Student: The target is a nucleotidyltransferase domain-containing protein from a Gammaproteobacteria bacterium, possibly just one domain of it. The site is a patch of helices and an adjoining loop, and the binder is a nanobody.

Target: MFSPYRRQLLARLLLRPDEQFHVRELARMTGISAGSLHRELKAMSESGLLLREKIGQQVFYRADTQCTIYAELAAIFRKTLGLAYLLRNALSGIAGKIQLAFVFGSMASGRQNPGSDIDVCVLGDVSLLEVVKALSTVQETLGREINPVVMTTRKFADQSAKQDRFVTRVASEPKVFVNGNEHDFAKLVEDRTTG

Starting nanobody: QVQLVESGGGSVQAGGSLRLSCAASGQSLFDYAWGWFRQAPGKEREGVAALDPIDGSTYYADSVKGRFTVSLDNAKNTVYLQMNSLKPEDTALYYCAASRSFIKRLLKPERYNYWGQGTQVTVSA

How should I read the results?

Tutor: Every structure and change in binding here is a computational prediction, not an observation. Each mutant is compared with the baseline, the best design so far. Numbering runs sequentially along each chain, without an antibody scheme.

Student: Is the mutant with proline 53 to serine, in the binder's CDR2 loop, predicted to bind more strongly?

Tutor: No, it is predicted to bind far more weakly. Pro53 only grazes the target's Arg16 and Tyr85, yet the mutant cannot be placed reliably. Proline's ring restricts the backbone, so it may hold the loop in shape.

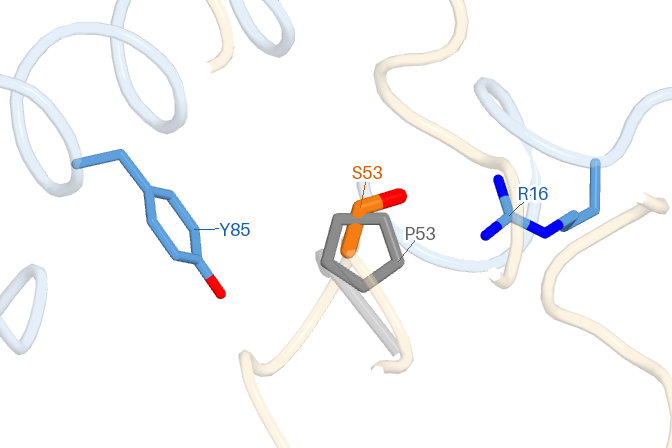
Proline 53 to serine, overlaid on the baseline pose, with the old side chain gray, the new one orange, and target Arg16 and Tyr85 blue. The close-ups each come from a single predicted structure, whose polar contacts are dashed; only those that persist from model to model count as bonds in the text.

Student: Is the effect of aspartate 52 to serine, also in CDR2, positive, negative or null?

Tutor: Strongly negative for predicted affinity. Asp52 forms salt bridges with the target's Arg12 and Arg16, and no convincing complex emerges with serine. A short, neutral side chain probably cannot replace that charge pairing.

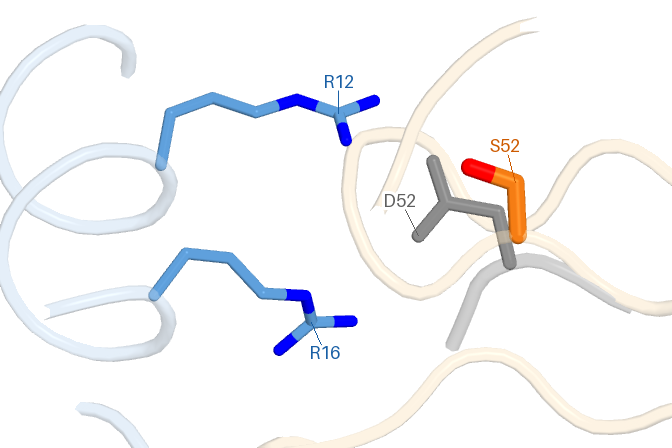
Aspartate 52 to serine, overlaid on the baseline pose, with target Arg12 and Arg16.

Student: Would you say serine 28 to glycine, in CDR1, pushes affinity up or down?

Tutor: Down, in the prediction. Ser28 rests against the target's Arg78, while the mutant's placement is uncertain. Glycine removes the side chain and loosens the backbone, and either could matter.

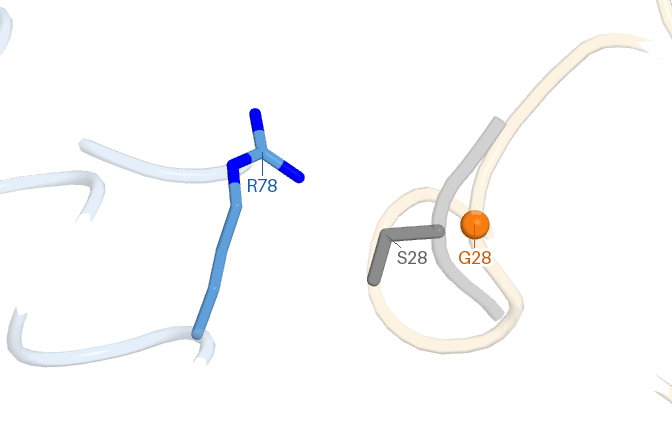
Serine 28 to glycine, with target Arg78.

Student: Does phenylalanine 30 to histidine strengthen the binder's hold?

Tutor: No, modelled binding gets much weaker. In CDR1, Phe30 lies against the target's Leu81, Gly82 and Tyr85, and its backbone hydrogen-bonds to Arg16. The mutant has no dependable binding position. Histidine is smaller and more polar, which likely suits this greasy stretch of helix poorly.

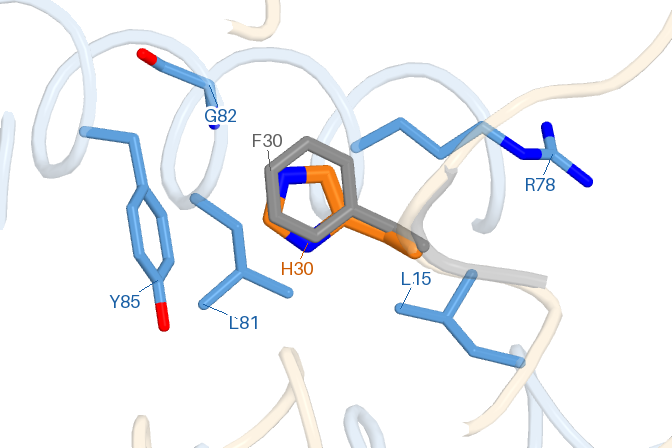
Phenylalanine 30 to histidine, overlaid on the baseline pose, with target Leu15, Arg78, Leu81, Gly82 and Tyr85.

Student: Does tyrosine 32 to aspartate give better affinity than the baseline has?

Tutor: No, far poorer predicted affinity. Tyr32, in CDR1, hydrogen-bonds to the target's Arg16 through the backbone, and the mutant's fit is unresolved. Aspartate could make that same bond, so the contact doesn't explain the loss. Perhaps the ring supports the loop.

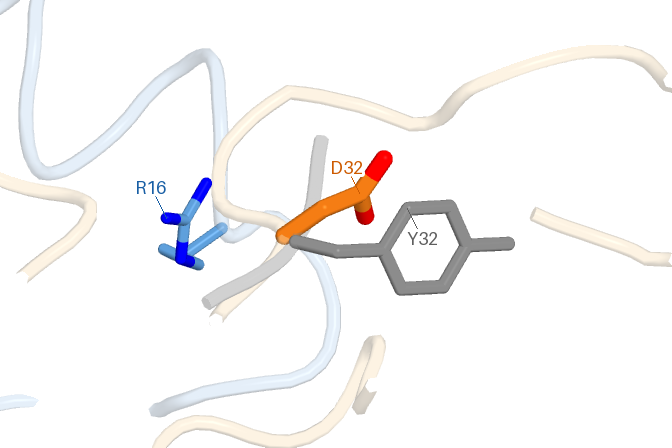
Tyrosine 32 to aspartate, overlaid on the baseline pose, with target Arg16.

Student: Is the serine 28 to glutamate mutant expected to bind more strongly?

Tutor: No, it is expected to bind more weakly. Serine's contact with the target's Arg78 gives way to an uncertain arrangement, although glutamate could in principle pair with arginine. Since glycine also loses, this spot may prefer a small side chain to a long one or none.

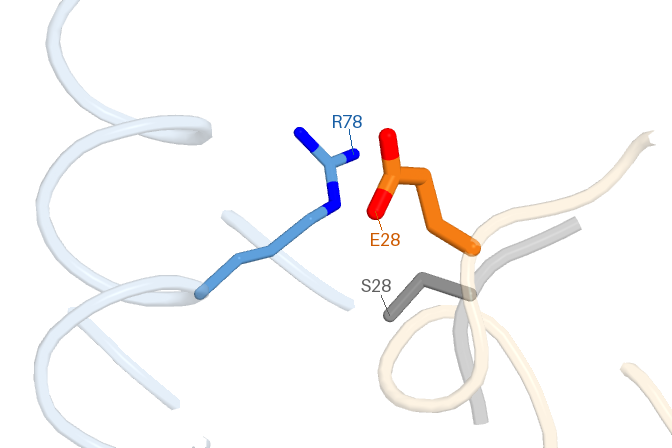
Serine 28 to glutamate, with target Arg78.

Student: In CDR3, is phenylalanine 102 to serine positive, negative or null for affinity?

Tutor: Positive, as computed, and this mutant becomes the baseline. Phe102 leans on the target's Arg16. Ser102 instead hydrogen-bonds to Arg12, sits against Arg12 and Phe21, and makes a backbone hydrogen bond to Glu19. A small polar residue seems to let the loop settle better among these charged target residues.

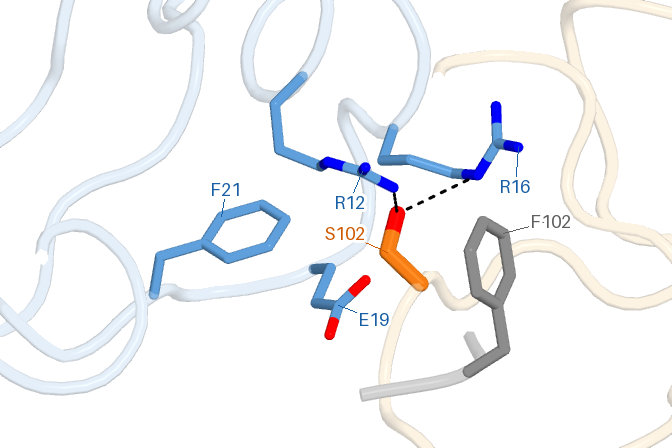
Phenylalanine 102 to serine, with target Arg12, Arg16, Glu19 and Phe21.

Student: Which way does isoleucine 54 to phenylalanine move affinity?

Tutor: Sharply down, by prediction. Ile54, in CDR2, nestles among the target's Ala11, Arg12, Leu15 and Arg16. With phenylalanine there is no trustworthy fit, possibly because the rigid ring is the wrong shape for that niche.

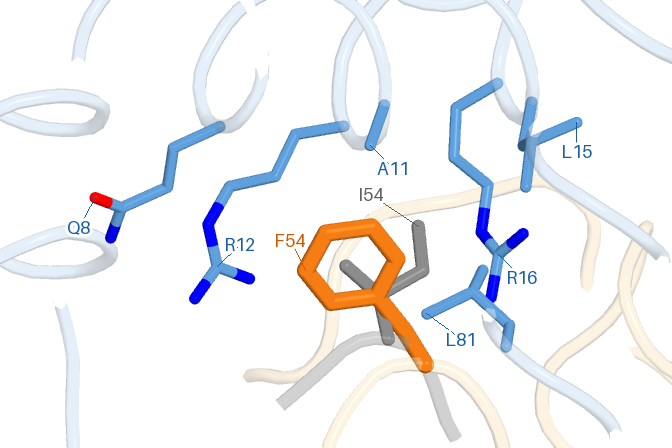
Isoleucine 54 to phenylalanine, with target residues including Ala11, Arg12, Leu15 and Arg16.

Student: Does proline 53 to valine tighten the grip on the target?

Tutor: No, predicted binding gets far weaker. In this baseline, Pro53 makes a backbone hydrogen bond to the target's Tyr85, while the valine mutant finds no clear position. With both polar serine and nonpolar valine losing, proline's backbone constraint looks like the useful feature.

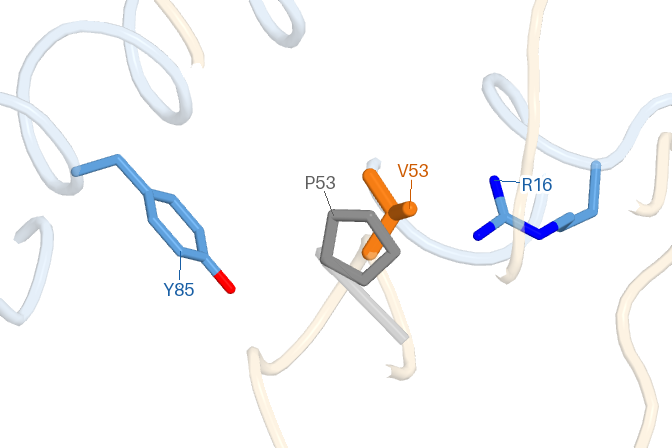
Proline 53 to valine, overlaid on the baseline pose, with target Arg16 and Tyr85.

Student: Does glycine 56 to alanine, in CDR2, improve on the baseline's affinity?

Tutor: No, computed affinity is about equal, so glycine stays. Gly56 just brushes the target's Tyr85, and alanine, with its added methyl, makes fuller contact there. More contact need not bring a gain.

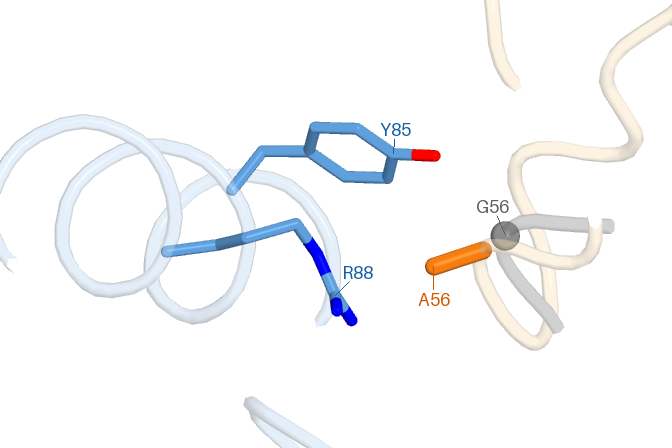
Glycine 56 to alanine, with target Tyr85 and Arg88.

Student: Is isoleucine 103 to valine, in CDR3, predicted to give stronger binding?

Tutor: No, the prediction is comparable, and isoleucine stays. Ile103 has a backbone hydrogen bond to the target's Glu19, whereas valine keeps no consistent contact. That suggests this bond contributes little.

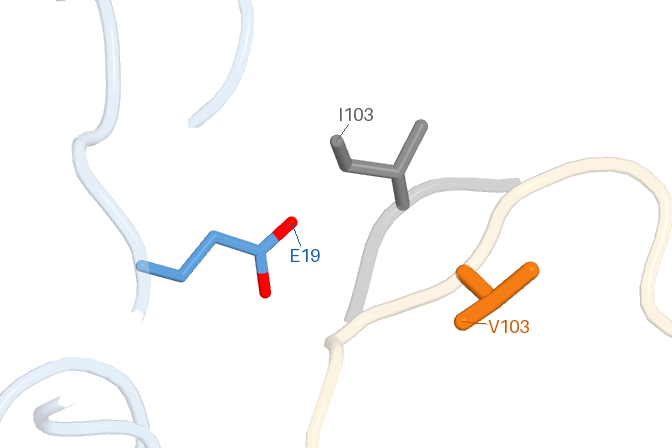
Isoleucine 103 to valine, with target Glu19.

Student: Is the effect of serine 101 to arginine positive, negative or null?

Tutor: Negative for modelled binding. Both residues at this CDR3 position only skim the target's Arg16 and Glu19, so the contacts don't account for it. Extra bulk or positive charge near Arg16 might be unwelcome.

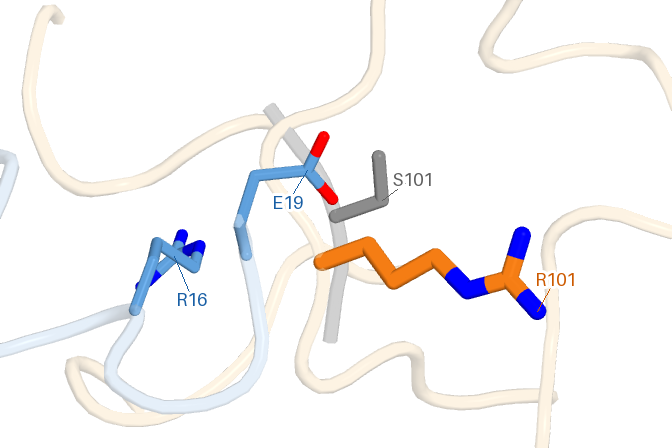
Serine 101 to arginine, with target Arg16 and Glu19.

Student: Next door, does arginine 100 to tyrosine send affinity up or down?

Tutor: A long way down, the prediction says. Arg100 forms a salt bridge with Asp18 in the target's loop, and the mutant cannot be positioned with any certainty. Tyrosine is neutral, so losing the charge pair is the likely cause.

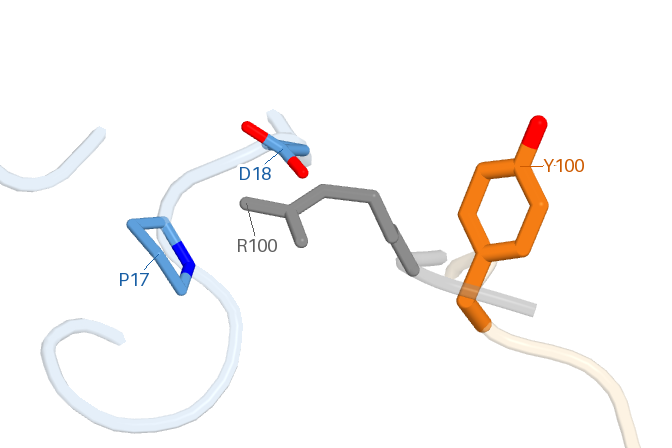
Arginine 100 to tyrosine, with target Pro17 and Asp18.

Student: Does isoleucine 54 to glutamine strengthen the hold?

Tutor: No, binding is expected to be much weaker. Isoleucine's seat among the target's Ala11, Arg12, Leu15 and Arg16 is replaced by no reliable arrangement. Arginine stems are nonpolar, like alanine and leucine, so an amide may be out of place. Together with phenylalanine, this suggests that both shape and hydrophobicity matter.

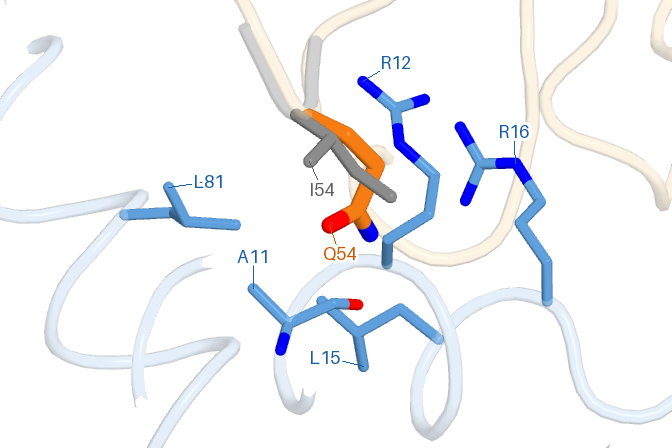
Isoleucine 54 to glutamine, overlaid on the baseline pose, with target Ala11, Arg12, Leu15, Arg16 and Leu81.

Student: Does alanine 33 to glutamate, in CDR1, give better affinity than the baseline?

Tutor: Yes, better predicted affinity, so Glu33 joins Ser102 in the baseline. Alanine hardly reaches the target's Arg16, but glutamate lies along it and forms salt bridges with both Arg12 and Arg16. Elsewhere, the binder's Phe30 gains contact with target Arg78, and its Asp52 loses the bridge to Arg16. The new charge pairing appears to outweigh that loss.

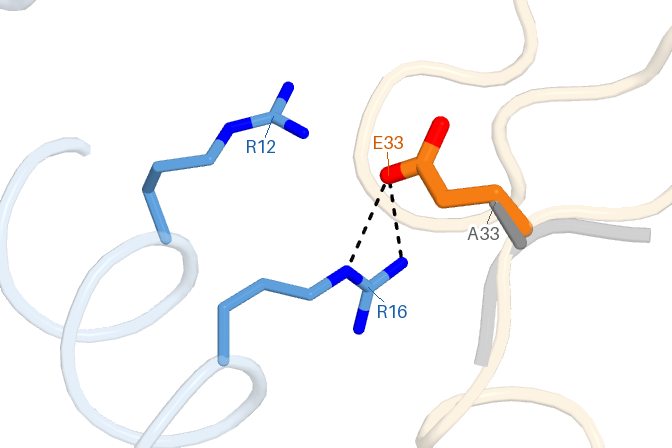
Alanine 33 to glutamate, with target Arg12 and Arg16.

Student: On that baseline, is aspartate 52 to glutamine positive, negative or null?

Tutor: Negative for computed affinity. Asp52 still bridges to the target's Arg12, while glutamine makes no lasting contact. The binder's Glu33 also loses its bridge to Arg12, and Phe30 comes away from target Arg78 and Tyr85. New contacts from binder Ser28, Ile54 and Leu72, to target Arg78, Leu81 and Tyr85 respectively, don't compensate. Like the serine mutant, this points to a need for negative charge here.

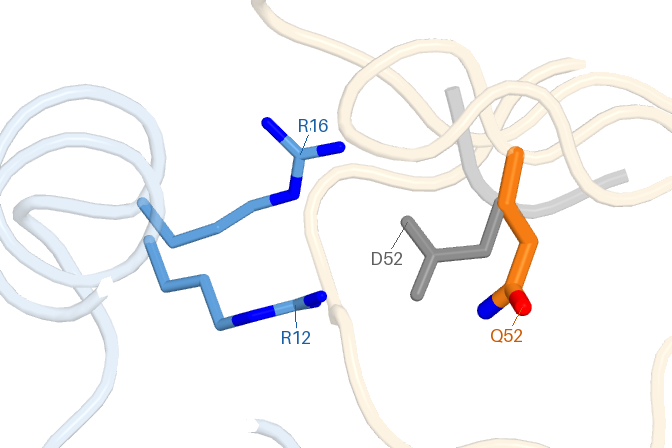
Aspartate 52 to glutamine, with target Arg12 and Arg16.

Student: What is your view of aspartate 55 to glutamate, in CDR2: up or down?

Tutor: Neither, going by the prediction, so aspartate stays. Both acids form a salt bridge with the target's Arg12. The longer glutamate adds a hydrogen bond to target Gln8, without evident benefit.

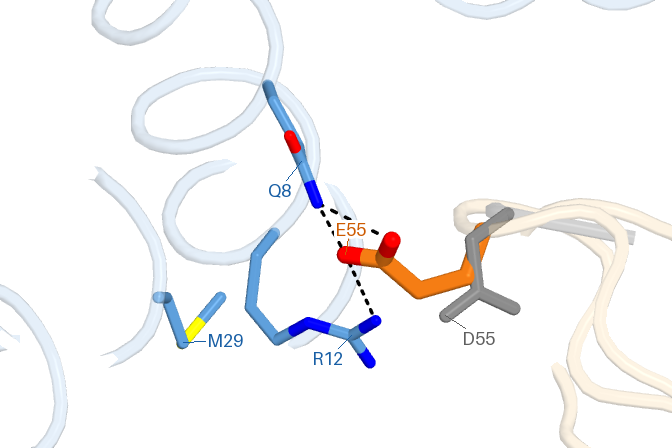
Aspartate 55 to glutamate, with target Gln8, Arg12 and Met29.

Student: With Glu33 and Ser102 in place, does proline 53 to serine strengthen binding?

Tutor: No, predicted binding again gets far weaker. Proline has its backbone hydrogen bond to the target's Tyr85, and serine leaves the complex ill defined. The gains elsewhere apparently don't relieve the need for a constrained loop.

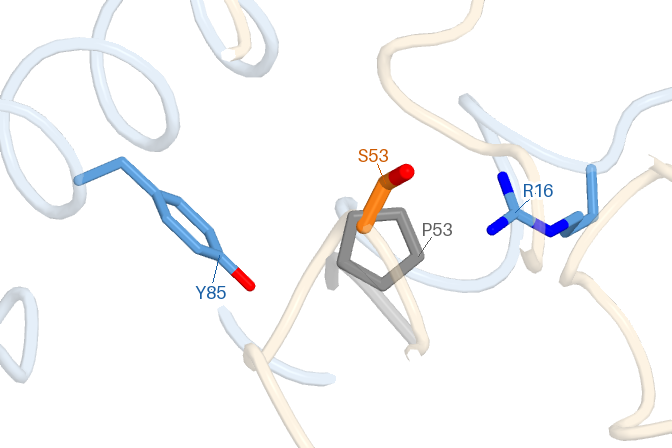
Proline 53 to serine, overlaid on the updated baseline pose, with target Arg16 and Tyr85.

Student: Which design comes out best overall?

Tutor: The one combining phenylalanine 102 to serine with alanine 33 to glutamate. It is predicted to bind far better than the start, with moderate confidence in its interface. In this complex, Ser102 hydrogen-bonds to the target's Glu19 rather than Arg12, and the binder's Lys104 forms a salt bridge with target Glu25.

Final nanobody: QVQLVESGGGSVQAGGSLRLSCAASGQSLFDYEWGWFRQAPGKEREGVAALDPIDGSTYYADSVKGRFTVSLDNAKNTVYLQMNSLKPEDTALYYCAASRSSIKRLLKPERYNYWGQGTQVTVSA

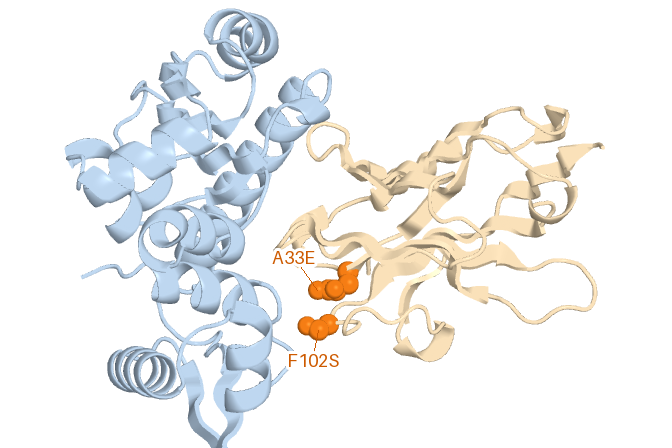
The whole final complex, with the target pale blue, the binder pale orange, and the changed side chains, Glu33 and Ser102, as orange spheres.

Student: So what does this target want from a binder?

Tutor: The predictions favor acidic side chains at binder positions 33, 52 and 55, around the target's Arg12 and Arg16, with either acid serving at 55. Beside them, they favor hydrophobic contacts: phenylalanine at 30 against target Leu81 and Tyr85, and isoleucine at 54 against Ala11 and Leu15. In CDR3, they favor arginine at 100, facing target Asp18, and small polar serines at 101 and 102.

They also favor keeping the binder's Pro53, Tyr32 and Ser28, perhaps for loop shape, while the modest edits at 56 and 103 make little difference. They argue against neutralizing 52 or 100, making 30 or 54 more polar, putting a ring at 54, or assuming that an acid helps beside every target arginine.